User: The target is a bacterial anti-sigma factor antagonist: MENKLKVKVSLIDDKICVLTIFGELTIFSNDFDLFVKEVNAYMKMGIFRFILDLTNLNYIDSSGIGVIIRLATNASKHNTKIITICNNAQVLRIFSVSNIDKILKFVKSVNEGLEFYNNDQGVSQ

The starting nanobody, numbered sequentially along its chain, is: DVQLQASGGGSVQAGGSLRLSCVASQNVSDFKLLGWYRQVPGSQRERVALILSEFIRYAGSVEGRFTISRDNAKNSIYLQMNNLKPEDSAVYYCRAYRKRFYWGQGTQVTVSS

Structure prediction before any mutation:
């Protein structure tokens, strides 16, 4: 899948958006502009809980990082973080060099991400 | 507030076609999201085809085979499904957003090999 971007989208309980991202998330990816428009639309609809399943992500550029930062900034305004699943060493290095790893919450599976958001909801003050 | 009634599911052989319909109880011209999700047992509902205000978005697995459309006069949206494959078998749900999200009831699509 050369310079291909494929994204599966699930919306759980109208509150949590799971983005499963395959291939390369770059400005030159064939689906990048429509992906950005779709994500922006969800944020405008009030979705701020995102689980990014990057298990099959092979590369990301500065434009892709910008999308993740926008999601993380939106989540921070709602006192939470976006959840990320990633074990690709190249992508993790890019995150580290860009300092975005510090604003992400890393988990091992989508279910762990769902558990994080369940615990974040319903906690008594 | 808004009710969505989905119909048009059924059983077809691979290569066949079906047209799903979703009738809304209110005018559909100003919804920010209208479209279709599908679900197989044990999975989450996944996006199939959406009208998102100014653009249309398809899942890659259905692009070129499925066409979403809207008829504002009939308060309806449609999913024309051509060249159906067994992996398209699922319960299909229509969905809308205006100030909040709404789901229709599911309609079953079954594609035999």
């Amino acid at each position: 899948m050369e310079n291909k971007l494929k994204v599966k989208v699930s919306l759980i309980d109208d509150k949590i958006c799971v983005l499963t991202i395959f291939g390369e998330l770059t400005i030159f990816s064939n689906d990048f502009d429509l992906f950005v428009k779709e994500v922006n639309a969800y944020m405008k609809m009030g979705i701020f809980r995102f689980i990014l399943d990057l298990t099959n992500l092979n590369y990301i550029d500065s434009s892709g990082i910008g999308v993740i930062i926008r999601l993380a900034t939106n989540a921070s305004k709602h006192n939470t973080k976006i959840i990320t699943i990633c074990n690709n060493a190249q992508v993790l290095r890019i995150f580290s060099v860009s300092n975005i790893d510090k604003i992400l919450k890393f988990v091992k599976s989508v279910n762990e991400g769902l558990e994080f958001y369940n615990n974040d909801q319903g906690v008594s003050q | 507030d808004v009710q969505l009634q989905a119909s048009g599911g059924g059983s077809v052989q691979a290569g066949g076609s079906l047209r799903l319909s979703c009738v809304a109880s209110q005018n559909v011209s100003d919804f920010k999201l209208l479209g279709w999700y599908r679900q197989v047992p044990g999975s989450q509902r996944e996006r199939v085809a959406l009208i998102l205000s100014e653009f249309i978005r398809y899942a890659g697995s259905v692009e070129g085979r499925f066409t979403i459309s809207r008829d504002n006069a009939k308060n309806s949206i449609y999913l024309q499904m051509n060249n159906l494959k067994p992996e398209d078998s699922a319960v299909y749900y229509c969905r809308a957003y205006r100030k909040r999200f709404y789901w229709g009831q599911g309609t079953q699509v079954t594609v035999s090999s």

All structures and binding outcomes here are computed, not measured.

What does L52->W/R57->M in the binder's CDR2 do?

Advisor: Predicted affinity falls sharply. Binder L52 originally rests against target E38, while binder R57 forms salt bridges with target D31 and E38 and touches L34. The new design has no reliable pose, so neither replacement can be singled out.

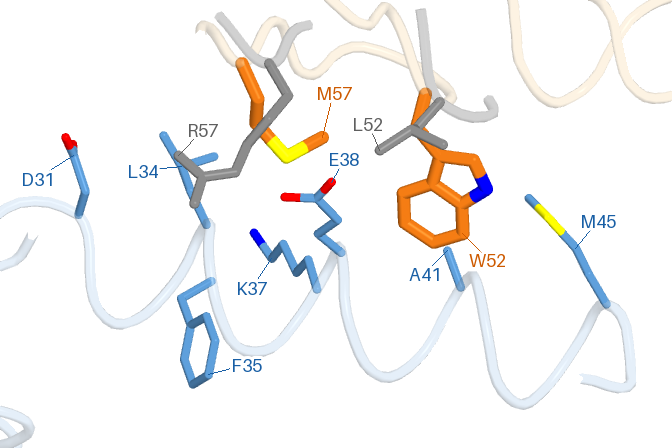
Binder L52->W/R57->M near target D31, L34 and E38, with old side chains gray, new ones orange and target residues blue. Dashes in these pictures mark polar contacts in a single prediction; the text counts only contacts that most of the models share.

User: What about K32->Y/R57->L, in CDR1 and CDR2?

Advisor: The pair is predicted to be harmless, and the starting design remains the incumbent. Binder K32 only grazes target M45, whereas tyrosine lies against A41, K44 and M45. Leucine at binder position 57 gives up the salt bridges but still touches target L34 and E38.

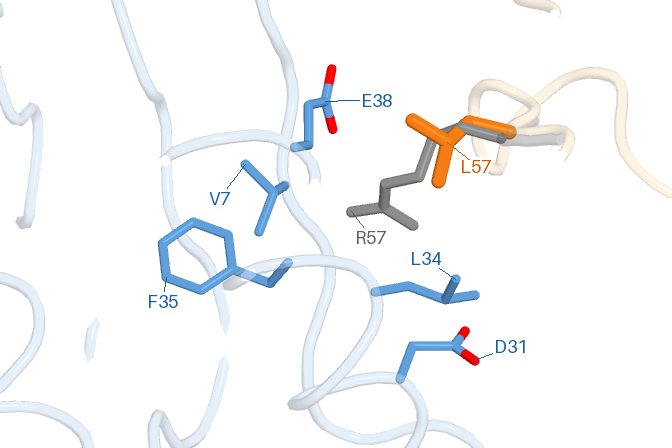
Binder R57->L beside target D31, L34 and E38.

User: And R57->V alone?

Advisor: Predicted affinity rises, making this the incumbent. Valine keeps contact with target L34 and E38 without the salt bridges, even though binder E63 now sits near the like-charged target D31. A compact nonpolar side chain may suit this spot, since exposed salt bridges often barely repay the cost of shedding water.

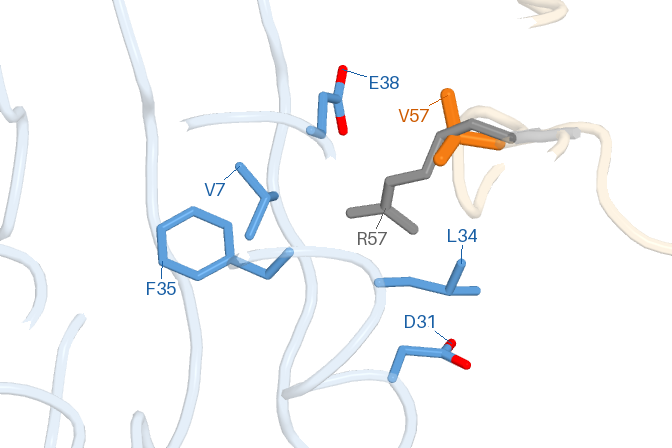
Binder R57->V beside target D31, L34 and E38.

User: How does L50->W in CDR2 fare?

Advisor: It is predicted to be harmful. Binder L50 hardly reaches target E38 and Y42, while tryptophan presses against V9, L11 and Y42. However, binder Y97 loses its hydrogen bond to the target M45 backbone, suggesting that the bulky ring shifts the fit.

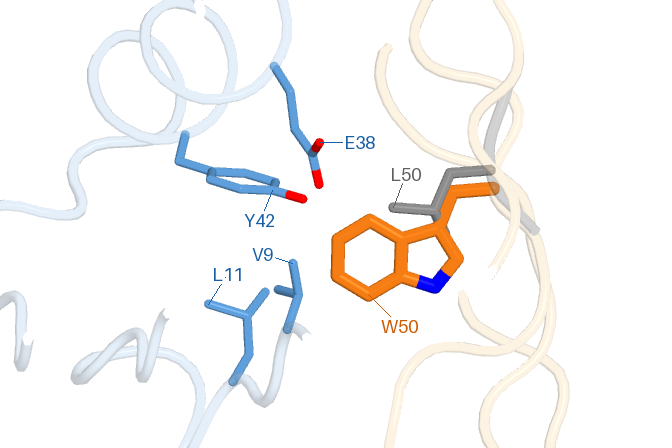
Binder L50->W among target V9, L11, E38 and Y42.

User: What happens with L50->R/Y97->M, in CDR2 and CDR3?

Advisor: Predicted affinity falls steeply, and no dependable pose emerges. Methionine cannot make binder Y97's hydrogen bond to target M45, and arginine brings a charge to where leucine skims target E38 and Y42. Either could be responsible.

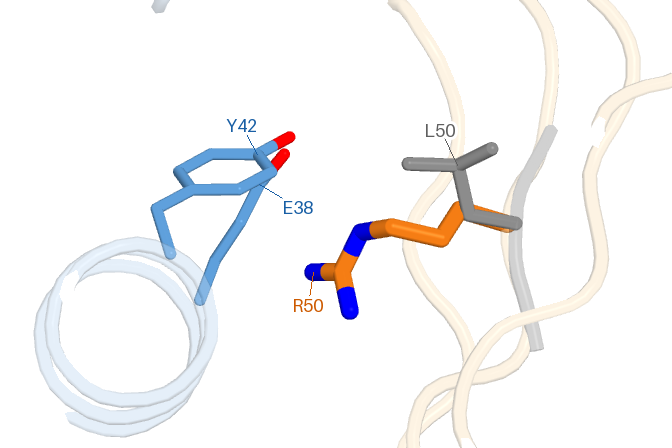
Binder L50->R, laid onto the incumbent's pose, near target E38 and Y42.

User: And L33->M/F101->L, in CDR1 and CDR3?

Advisor: This design is predicted to be harmful. At binder position 33, methionine keeps leucine's contact with target M45 and adds Y42. Binder F101 spans target L11, D14 and M45, but leucine reaches only D14. Lost nonpolar coverage may contribute, though the replacements' effects are not separated.

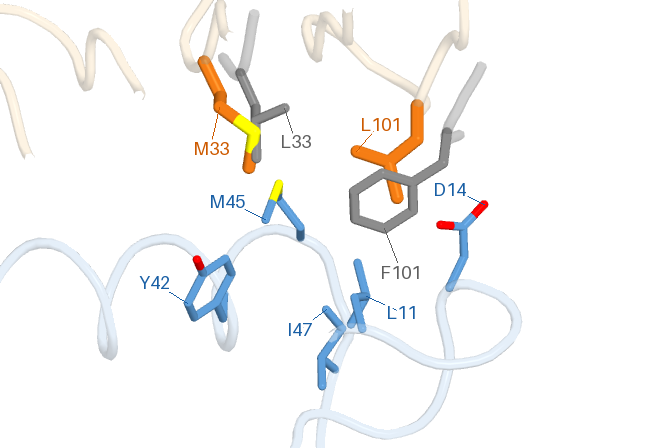
Binder L33->M/F101->L near target L11, D14, Y42 and M45.

User: What does V57->Q/Y97->V do?

Advisor: Predicted affinity drops a long way. The design puts a polar amide where binder V57 meets target L34 and E38, and removes the tyrosine that grips target M45. Its pose is too uncertain to reveal new contacts.

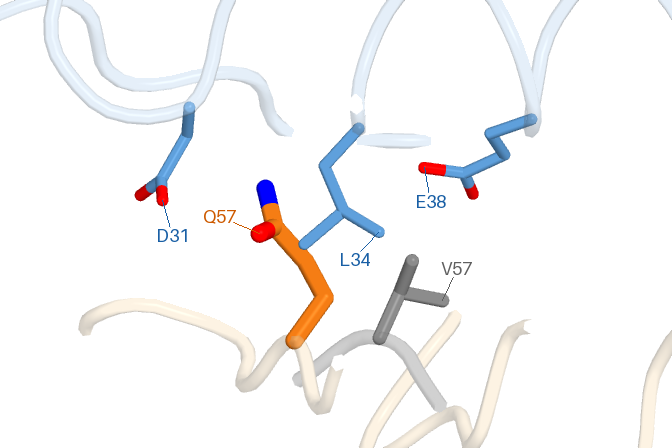
Binder V57->Q near target D31, L34 and E38.

User: What about Y97->L alone?

Advisor: It is predicted to be very harmful. Leucine still touches target M45 but cannot hydrogen-bond to its backbone, and binder F101 also loses contact with M45. Tyrosine's ring and hydroxyl apparently anchor this part of CDR3, which fits the poor predictions for designs carrying methionine or valine here.

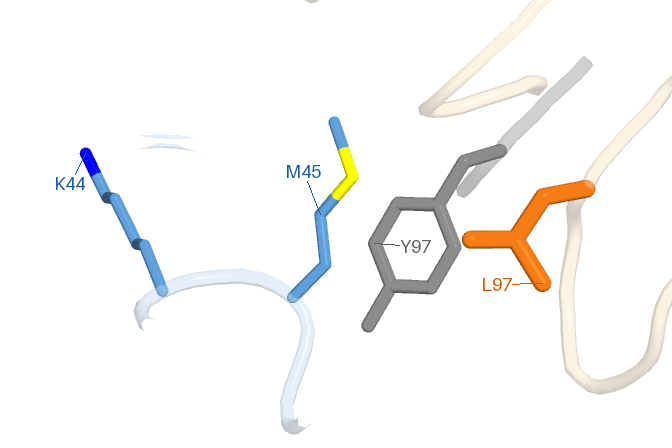
Binder Y97->L beside target K44 and M45.

User: How does L50->K/R95->Y, in CDR2 and CDR3, turn out?

Advisor: Predicted affinity falls sharply, with no trustworthy pose. Binder R95 touches target L11 and pairs with D14, a salt bridge tyrosine cannot make. Lysine, like arginine earlier, puts a charge at binder position 50 near target E38 and Y42. That charge may fit poorly, but neither design isolates it.

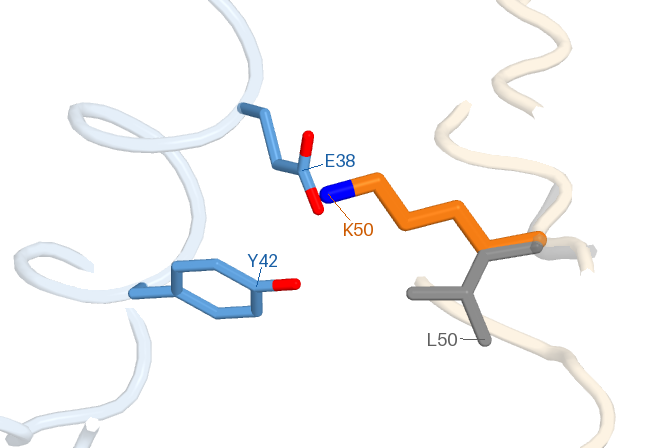
Binder L50->K, laid onto the incumbent's pose, near target E38 and Y42.

User: And V57->T/F101->L?

Advisor: The combination is predicted to be strongly harmful. Binder T57 loses valine's contact with target L34 and only brushes E38, while binder L101 keeps target D14 and M45 but loses L11. Despite new contacts elsewhere, binder R45 also drops its backbone hydrogen bond to target S10, and binder R95 leaves target L11. The blame cannot be divided.

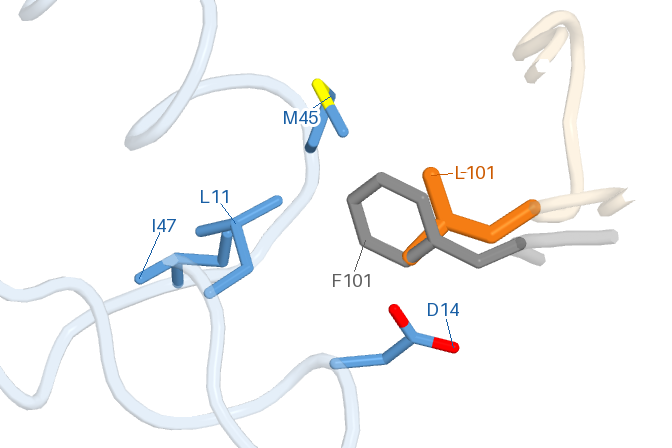
Binder F101->L near target L11, D14, M45 and I47.

User: What does K32->Y do by itself?

Advisor: Predicted affinity holds steady, so the incumbent stays. Tyrosine again replaces a glancing touch on target M45 with packing against A41, K44 and M45, and binder L52 gains target A41. These extra contacts bring no evident benefit.

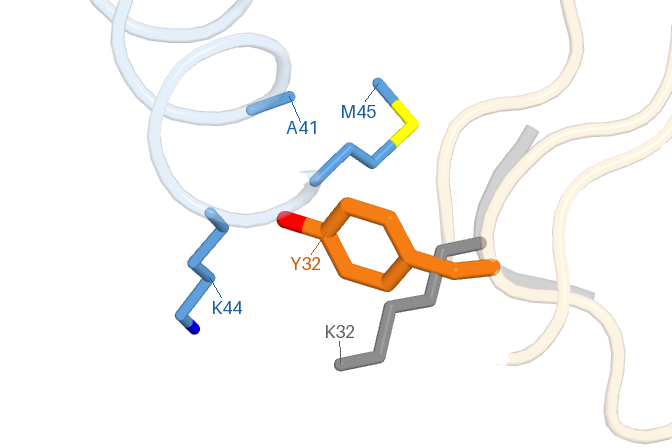
Binder K32->Y beside target A41, K44 and M45.

User: What about F101->M?

Advisor: It is predicted to be harmless, though it is not carried forward. Methionine keeps only target D14, losing L11 and M45. Meanwhile, binder Y37 picks up target L11, and binder R45 trades its backbone hydrogen bond with target S10 for one with L11. These adjustments may compensate.

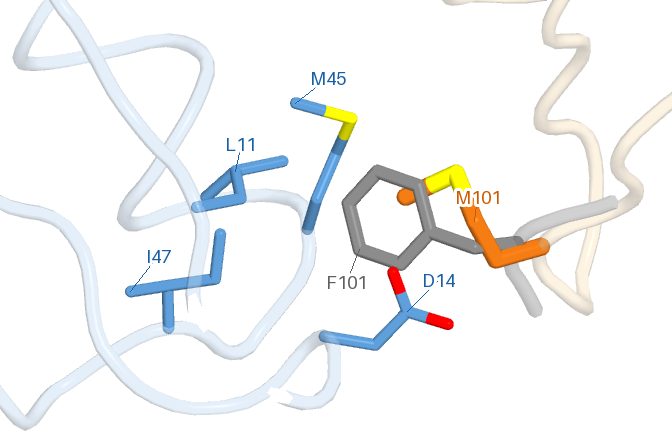
Binder F101->M near target L11, D14, M45 and I47.

User: And F101->N?

Advisor: Predicted affinity falls heavily, and the binder has no convincing pose. A short polar amide is probably a poor substitute for a ring lying against target L11 and M45. Since methionine is tolerated, nonpolar character and reach seem more important here than aromaticity.

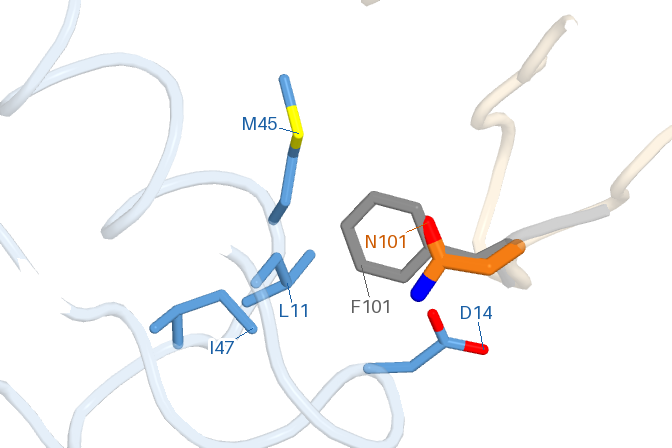
Binder F101->N, laid onto the incumbent's pose, near target L11, D14, M45 and I47.

User: How does L33->Y fare?

Advisor: It is predicted to be helpful and joins V57 in a new incumbent. Like leucine, tyrosine rests on target M45, but the surroundings shift. Binder L50 gains target Y42, binder L52 gains target A41, and binder R45's backbone bonds to target L11 instead of S10. Binder R95 loses target L11 and its salt bridge with D14. The ring may seat the binder better against the target helix.

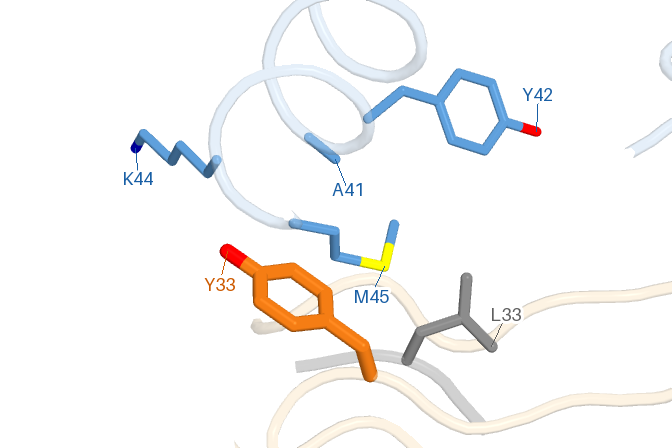
Binder L33->Y near target A41, Y42, K44 and M45.

User: What happens with Y97->L/F101->V?

Advisor: Predicted affinity plunges, leaving no credible pose. The design removes both binder Y97's hold on target M45 and binder F101's ring, which now covers target L11, D14, M45 and I47. Y97->L alone is very harmful in the earlier prediction, so valine's share is unclear.

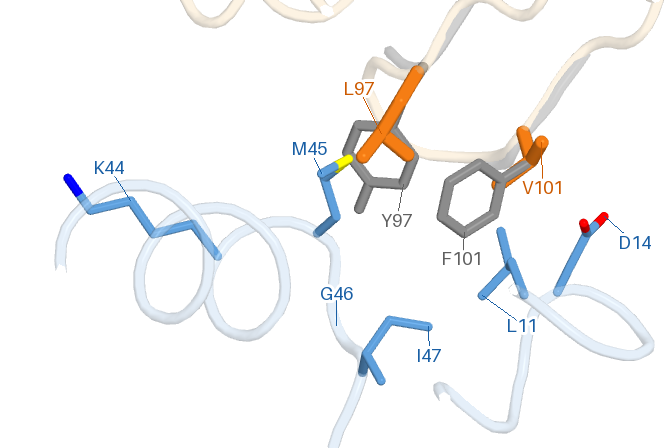
Binder Y97->L/F101->V, laid onto the incumbent's pose, near target L11, D14, M45 and I47.

User: And I56->W/R95->L, in CDR2 and CDR3?

Advisor: Predicted affinity rises, and both replacements enter the incumbent. Binder position 56 scarcely touches target L34 before or after, and position 95 goes from grazing target L11 and M45 to no lasting contact. Elsewhere, binder Y37 gains a hydrogen bond to target Y42, and binder W103 gains target L11. Binder L50 moves from target Y42 to E38, which binder F55 and V57 leave. The benefit may be indirect, and neither replacement can claim it alone.

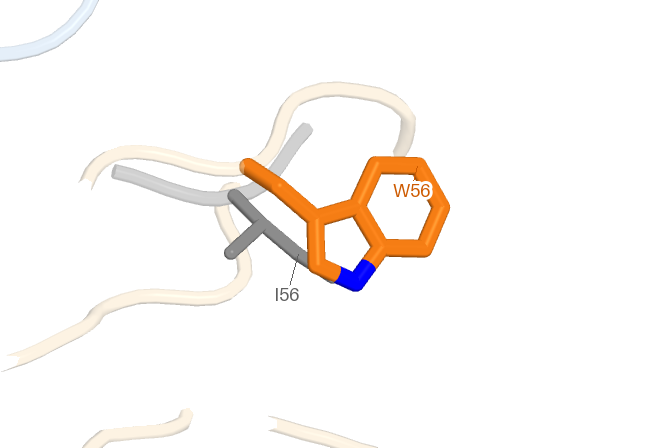
Binder I56->W, with no target residue close enough to be drawn.

User: What does L52->N do?

Advisor: Predicted affinity is essentially unchanged, so the incumbent stands. Asparagine gives up leucine's packing on target E38 and A41, but binder F55 takes over both, perhaps compensating. Binder L50 also regains target Y42, while binder F101 loses target L11.

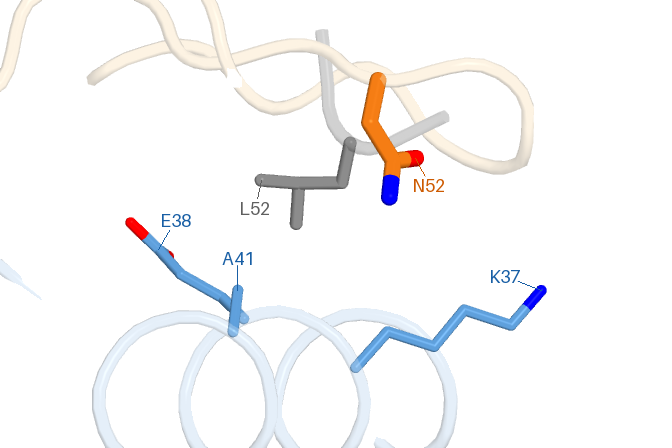
Binder L52->N near target K37, E38 and A41.

User: Which design is best overall?

Advisor: The one carrying L33->Y/I56->W/R57->V/R95->L, with a confidently modelled interface and predicted affinity far above the start: DVQLQASGGGSVQAGGSLRLSCVASQNVSDFKYLGWYRQVPGSQRERVALILSEFWVYAGSVEGRFTISRDNAKNSIYLQMNNLKPEDSAVYYCLAYRKRFYWGQGTQVTVSS

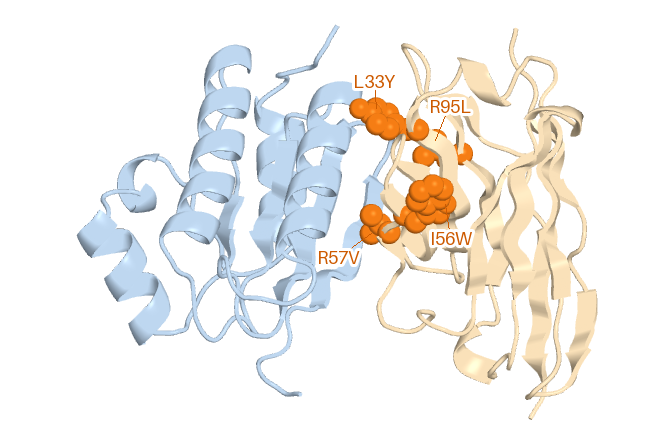
The final complex, with the target pale blue, the binder pale orange and side chains that differ from the start as orange spheres.

User: What does this target want from a binder?

Advisor: The predictions favor aromatic and nonpolar coverage around target M45 and L11. Binder Y97 is the clearest requirement, packing on target M45 and hydrogen-bonding to its backbone. Tyrosine suits binder position 33, against target A41 and M45, and position 101 needs a sizeable nonpolar side chain such as phenylalanine or methionine.

The framework carries much of the remaining modelled interface. Binder R45 and R47 pair through their backbones with target L11 and V9, and R47 forms a salt bridge with target E38. Binder Y37 and W103 flank target L11 and hydrogen-bond to Y42 and D14, respectively. In CDR2, binder F55 covers target L34 and K37. None of these residues is tested by replacement.

The predictions also favor valine at binder position 57, leucine at 50, and W56 together with L95, while positions 32 and 52 allow some latitude. They argue against losing Y97, putting a small polar residue at 101, or adding bulk and possibly positive charge at 50. The starting salt bridges from binder R57 and R95 appear dispensable, and extra contact alone does not ensure higher predicted affinity.